Q: The target is a tetratricopeptide repeat protein from Cyanophyceae.

Target sequence: MHCLAIIYANQGDVEKAIAFYQQSLELKEKIGDVQGKTATFAMLGQLLAAQGDFDQALNYLQQSLKILQHLRSPDAEIVKEIIAEVEQMDGDRKFARGI

Starting minibinder: MSSSSEELSEEQKEILLKILNNAEKLGFKDPEVEEKLKNQKDGKSRRKLIRERLEKAKTVKEGLELLEEYEKLYQEIISQ

Predicted complex (target, then binder):
């Protein structure tokens, strides 16, 4: 049972990374790079999950998935797998605390 | 006596490499983006170097900065 397989980083490093990827989303929106937005949402989601913030992670990953499903992209399966992994991590954390 | 810095475990490095791999599949795999990358003199080398440096990263901060560099390379490519 893996209670924690996450990356510990100080709050300043996390905030800097989040701000950078939010700026990247703004650029991709400006230039119309819809596929690139799905990648940035997925990077944000995975990073937040690695920090233990599963709620925000799932929020970003669902935004990526929604775009890919609208496009009918087979890449939606990549994001679904990431979501399943994050949900497993969240479930494992809750199980360990419950015991 | 070194200051406390977060060492990057092999498990944590695997997480960062997975993030990088997914970013590549979702972003760089677009044939138009791949063609733009090939047309840059150093583009393929830069992408490869970032991955190699992540494989050798020693701290969490260093690993996070390399993910940022990977995204910056993508931004440079799509902004042409």
């Amino acid at each position: 049972m893996h209670c924690l397989a996450i990356i510990y980083a100080n709050q300043g490093d996390v905030e800097k990374a989040i701000a950078f990827y939010q700026q990247s989303l703004e650029l991709k929106e400006k230039i119309g790079d819809v596929q690139g937005k799905t990648a940035t949402f997925a990077m944000l989601g995975q990073l937040l999950a690695a920090q233990g913030d599963f709620d925000q992670a799932l929020n970003y990953l669902q935004q990526s998935l929604k775009i890919l499903q609208h496009l009918r992209s087979p890449d939606a399966e990549i994001v679904k797998e990431i979501i399943a992994e994050v949900e497993q991590m969240d479930g494992d954390r809750k199980f360990a605390r419950g015991i | 006596m070194s200051s406390s810095s977060e060492e990057l475990s092999e498990e944590q490095k695997e997480i960062l490499l997975k993030i990088l791999n997914n970013a590549e599949k979702l972003g760089f795999k677009d044939p138009e983006v791949e063609e733009k990358l090939k047309n840059q003199k150093d583009g393929k080398s830069r992408r490869k170097l970032i991955r190699e440096r992540l494989e050798k990263a020693k701290t969490v901060k260093e690993g996070l900065e390399l993910l940022e560099e990977y995204e910056k390379l993508y931004q440079e490519i799509i902004s042409q």

A: All structures and mutation effects here are computed predictions, not measurements.

Q: What does mutating the binder's isoleucine 15 to tyrosine do?

A: The predicted effect is positive. In helix 1, Ile15 only grazes target Ile7 and Ala50. Tyr15 lies against target Gln46, Ala50 and Met89 and hydrogen-bonds to the Gln46 backbone, so a large ring with a polar tip seems to suit this patch. This variant becomes the parent sequence.

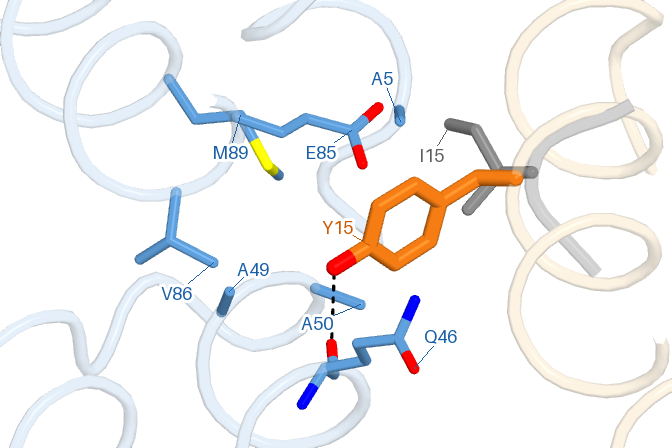
Isoleucine 15 (gray) to tyrosine (orange), with target residues including Gln46, Ala50 and Met89 in blue. The close-ups each come from a single predicted structure, whose polar contacts are dashed; some don't hold up in repeat predictions, and the text doesn't count them.

Q: What about serine 5 to arginine with lysine 61 to methionine?

A: The pair is predicted to be harmless, and the parent sequence stays. Loop position 5 loses its hydrogen bond to target Asn10, while Met61 in helix 4 touches target Asp13 as lysine does.

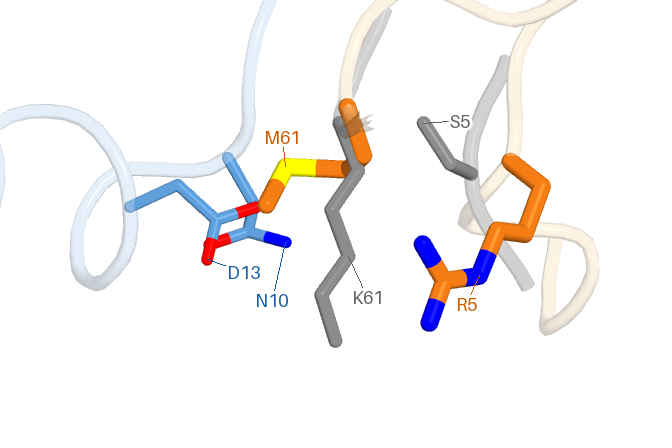
Serine 5 to arginine and lysine 61 to methionine, with target Asn10 and Asp13.

Q: And glutamate 6 to aspartate with tyrosine 15 to arginine?

A: This variant is a poorer predicted binder. Arg15 still reaches target Ala50 and Met89, but bonds to the target backbone at Ala5 instead of Gln46. Loop residue 6 leaves target Ala9 and sits near the like-charged target Asp13. Either repulsion or the missing ring could be responsible.

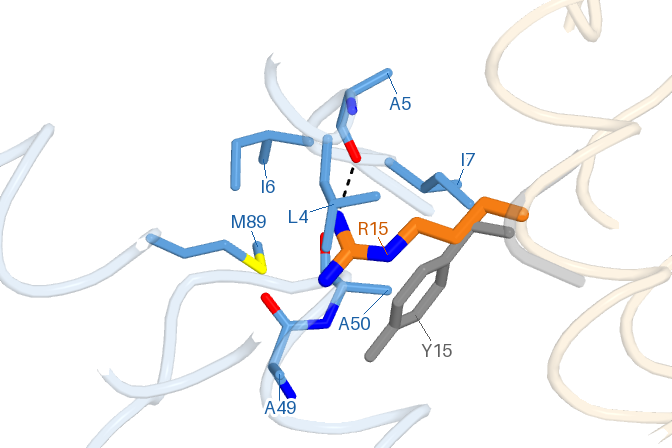
Tyrosine 15 to arginine, with target Ala5, Ala50 and Met89.

Q: How about isoleucine 19 to alanine with glutamate 68 to isoleucine?

A: Together they make a better predicted binder. In helix 4, Glu68 touches only target Phe20, whereas Ile68 also covers target Lys16 and Ala17, plausibly a better match for that largely nonpolar surface. Ala19 in helix 1 keeps target Met43 and Gln46 but loses Leu47, and binder Leu67 now reaches Met43 too. Neither mutation can be credited alone, and both join the parent sequence.

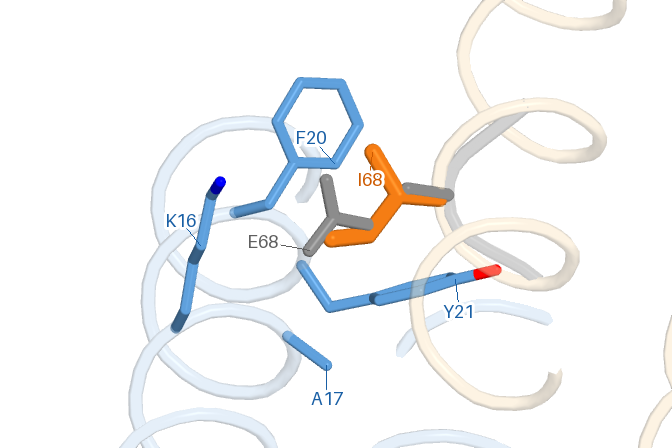
Glutamate 68 to isoleucine, with target Lys16, Ala17 and Phe20.

Q: What comes of glutamate 11 to lysine with glutamate 71 to aspartate?

A: The predicted effect is neutral, so neither is kept. Position 11 in helix 1 gives up only a glancing contact with target Ile6. Asp71 in helix 4 retains the hydrogen bond to target Ser24 and the salt bridge to target Lys28.

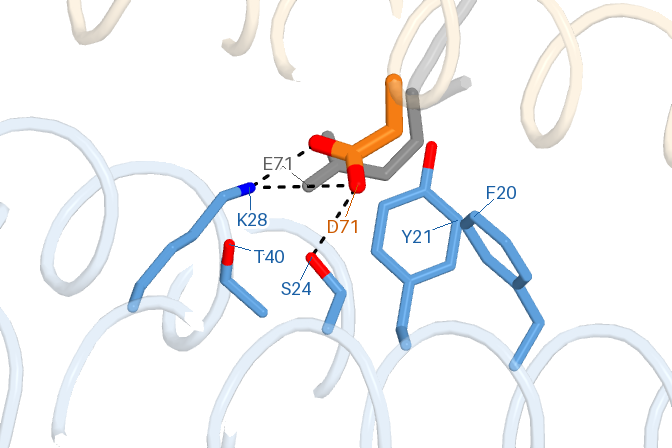
Glutamate 71 to aspartate, with target Phe20, Ser24 and Lys28.

Q: And glutamate 71 to aspartate alone?

A: It is predicted to be harmless, and is not adopted. The shorter acid packs less against target Ser24 but keeps both polar links and still touches target Phe20 and Tyr21, which may be why either length serves.

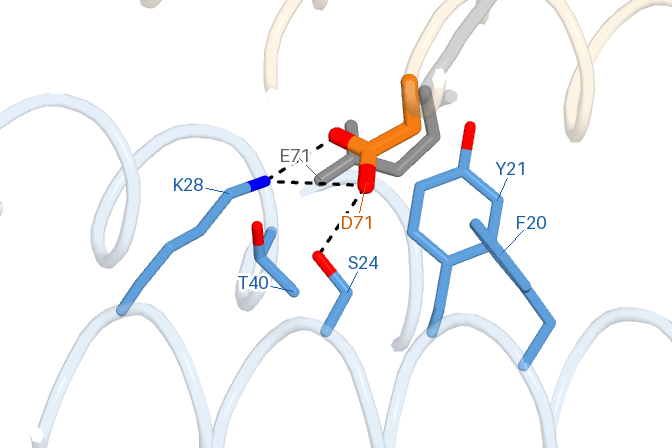
Glutamate 71 to aspartate, with target Tyr21, Ser24 and Lys28.

Q: What does glutamine 12 to serine do?

A: Predicted binding is about the same, and the parent sequence stands. Gln12 in helix 1 hydrogen-bonds to the backbone of target Ile6, while serine merely brushes target Leu4, Ala5 and Ile6. That bond appears dispensable.

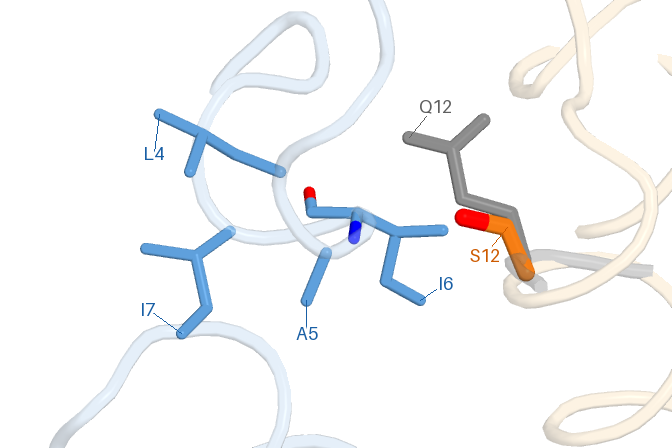
Glutamine 12 to serine, with target Leu4, Ala5 and Ile6.

Q: Methionine 1 to aspartate?

A: The predicted effect is neutral, so Met1 stays. Neither residue makes lasting contact with the target from this terminal loop.

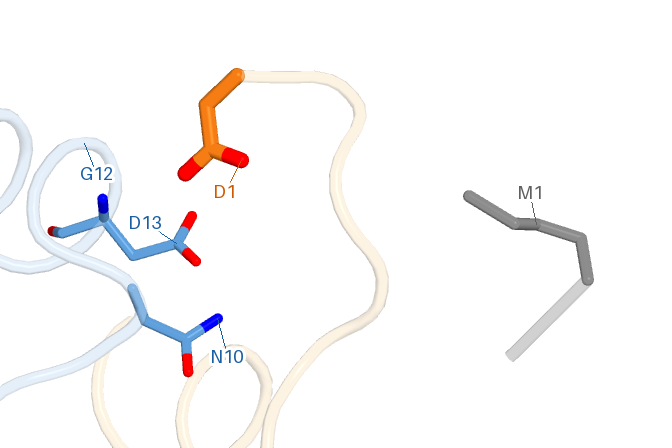
Methionine 1 to aspartate, with the old binder overlaid on the new pose and target Asn10, Gly12 and Asp13 shown.

Q: What about glutamate 65 to aspartate?

A: This is predicted to be harmless but no help, and is not kept. Glu65 in helix 4 has no stable target partner, whereas Asp65 forms a salt bridge with target Lys16. Binder Lys61 also comes near that lysine, and their repulsion may offset the gain.

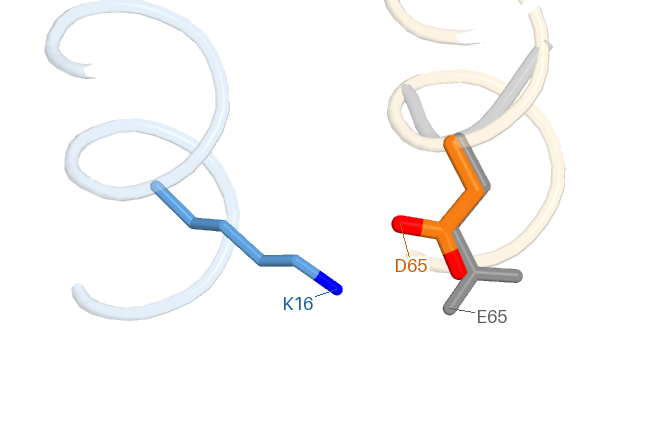
Glutamate 65 to aspartate, with target Lys16.

Q: And glutamate 6 to serine with glutamine 12 to serine?

A: The variant is a comparable predicted binder, leaving the parent sequence in place. Ser6 loses target Ala9 but adds a hydrogen bond to target Asn10 alongside the existing backbone one. Ser12 again gives up the bond to target Ile6.

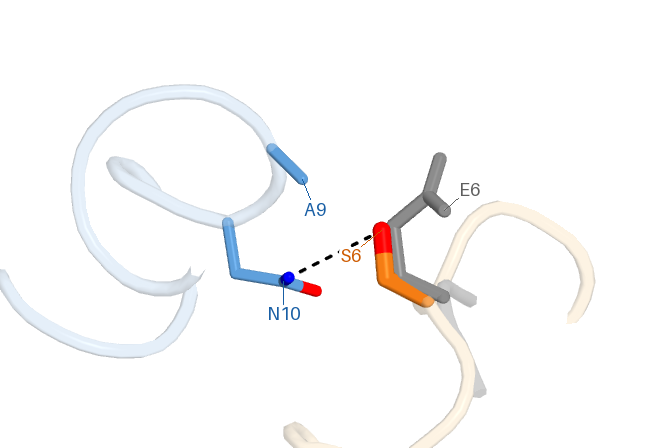
Glutamate 6 to serine, with target Ala9 and Asn10.

Q: How does alanine 19 to valine with isoleucine 78 to histidine fare?

A: The predicted effect is strongly negative. Ile78 in helix 4 rests on target Lys28 and Ile31, and the more polar histidine leaves both for target Asp33. Val19 keeps alanine's partners, target Met43 and Gln46, but binder Leu67 loses Met43. Lost nonpolar packing at 78 or crowding at 19 could contribute, and this variant cannot separate them.

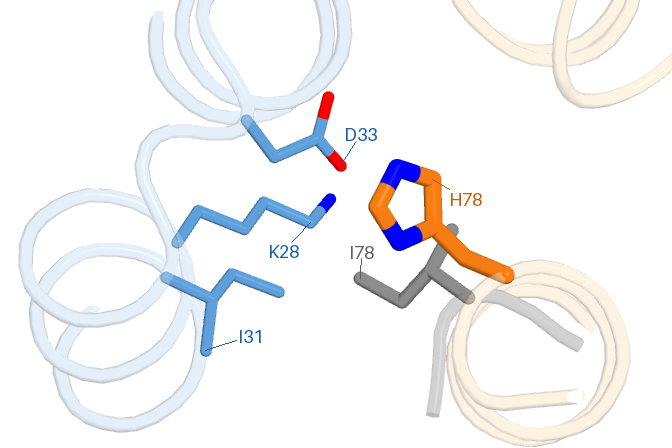
Isoleucine 78 to histidine, with target Lys28, Ile31 and Asp33.

Q: Tyrosine 74 to phenylalanine?

A: This is predicted to be harmful. The ring, in helix 4, still lies against target Lys28 and Gly36, but both the packing and the hydrogen bond with target Asp33 disappear. Since only the hydroxyl is removed, its bond to that carboxylate probably matters.

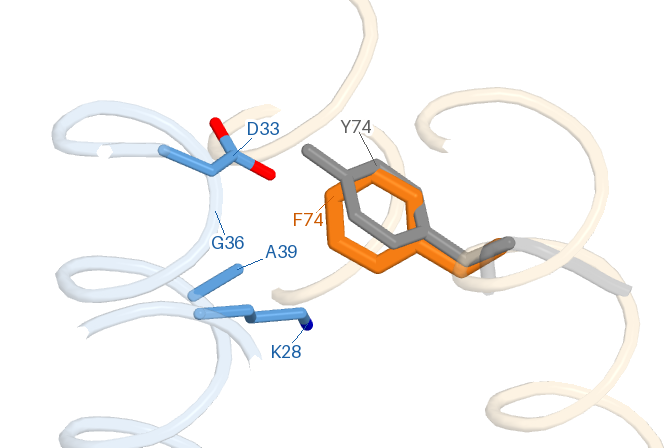
Tyrosine 74 to phenylalanine, with target Lys28, Asp33 and Gly36.

Q: What does lysine 18 to asparagine do?

A: Its predicted effect is neutral, and Lys18 stays. The salt bridge from helix 1 to target Glu85 fades to a faint contact, and binder Asn22 loses its hydrogen bond to target Gln46. Neither link seems essential.

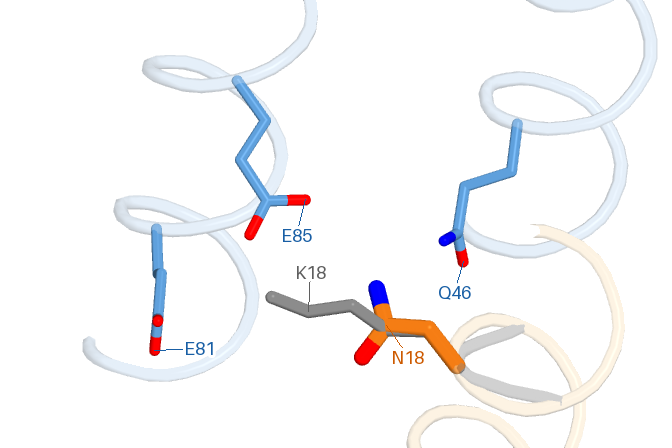
Lysine 18 to asparagine, with target Gln46 and Glu85.

Q: Serine 5 to aspartate?

A: It is predicted to be harmless, and is not carried forward. Asp5 preserves the hydrogen bond to target Asn10 and approaches the like-charged target Asp13 at no evident cost.

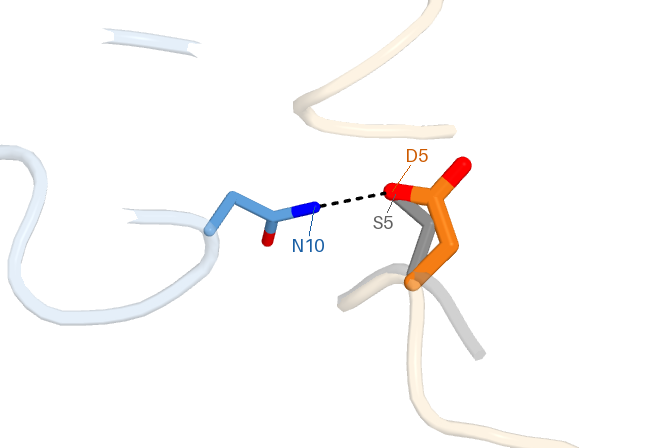
Serine 5 to aspartate, with target Asn10.

Q: What about glutamate 11 to glutamine with glutamine 75 to methionine?

A: Predicted binding hardly changes, so the parent sequence holds. Position 11 goes from grazing target Ile6 to resting on target Leu4. In helix 4, Met75 keeps target Leu27 and gains target Lys28, perhaps making up for glutamine's contact with target Phe20 and hydrogen bond to target Ser24.

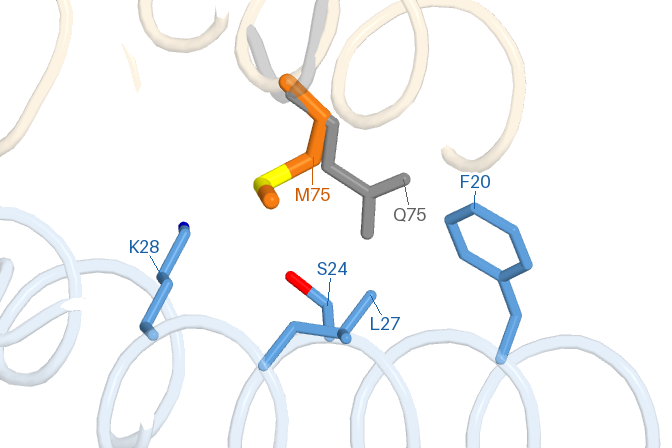
Glutamine 75 to methionine, with target Phe20, Ser24, Leu27 and Lys28.

Q: And lysine 29 to proline?

A: The result is a poorer predicted binder. Lys29, at the end of helix 1, forms a salt bridge with target Asp75, while proline touches target Gln35 instead. The lost charge pair may explain this, though proline could also strain the helix.

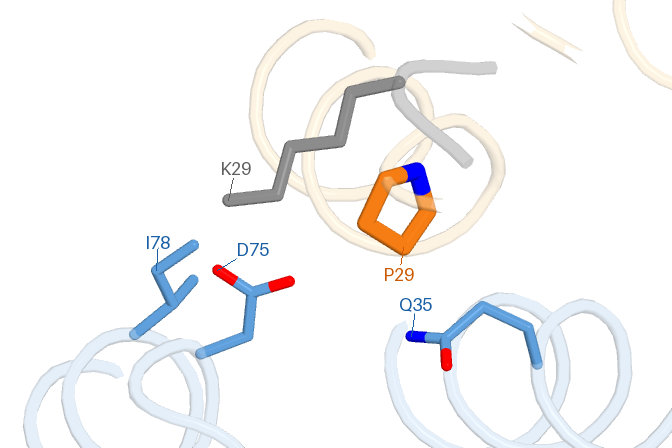
Lysine 29 to proline, with target Gln35 and Asp75.

Q: What does leucine 67 to glutamate do?

A: It is predicted to be very harmful. This helix 4 position keeps its backbone hydrogen bond to target Tyr21 but loses its packing against target Met43. The binder shifts, trading hydrogen bonds with target Ile6 and Asn10 for others with target Gln11 and Gly12. A charge is probably costly to bury in this nonpolar spot.

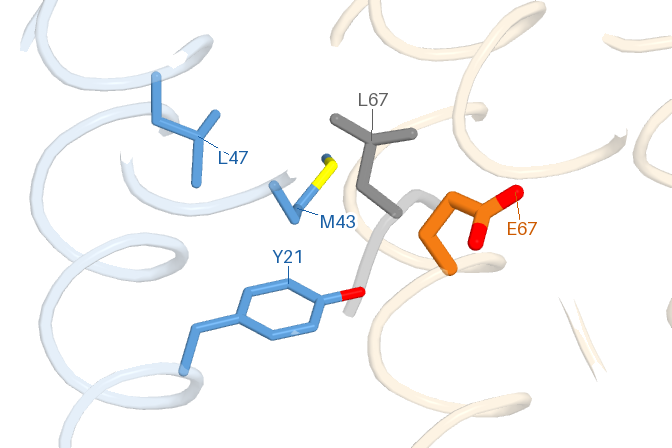
Leucine 67 to glutamate, with target Tyr21, Met43 and Leu47.

Q: Which design is best overall?

A: The parent sequence carrying isoleucine 15 to tyrosine, isoleucine 19 to alanine and glutamate 68 to isoleucine. It is a far better predicted binder than the start, with a confidently modelled interface.

Final sequence: MSSSSEELSEEQKEYLLKALNNAEKLGFKDPEVEEKLKNQKDGKSRRKLIRERLEKAKTVKEGLELLIEYEKLYQEIISQ

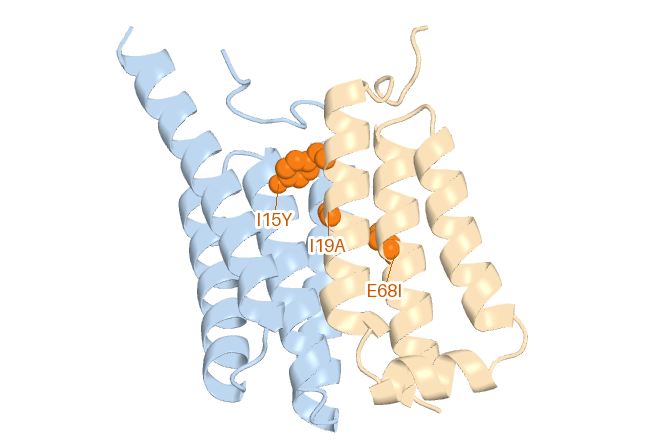
The final complex, with the target pale blue, the binder pale orange and the mutated side chains as orange spheres.

Q: What does this target want from a binder?

A: The predictions favor nonpolar packing from helices 1 and 4, supported by a few polar links. On helix 1, they favor Tyr15 against target Gln46, Ala50 and Met89, and Lys29 beside target Asp75. Binder Leu26 also nestles against target Ala39, Ile78 and Val79, though no variant tests it.

On helix 4, they favor Leu67 on target Met43 and Tyr74 with its hydroxyl on target Asp33, while either acid at 71 can pair with target Lys28. Ile68 by target Phe20, Ile78 by target Ile31 and the small Ala19 in helix 1 also look preferred, although that evidence comes from paired mutations.

Binder positions 1, 5, 11, 12, 18, 61, 65 and 75 tolerate the substitutions tried. The predictions argue most strongly against glutamate at 67 and the combination of Val19 with His78, and also against Phe74, Pro29 and Asp6 together with Arg15.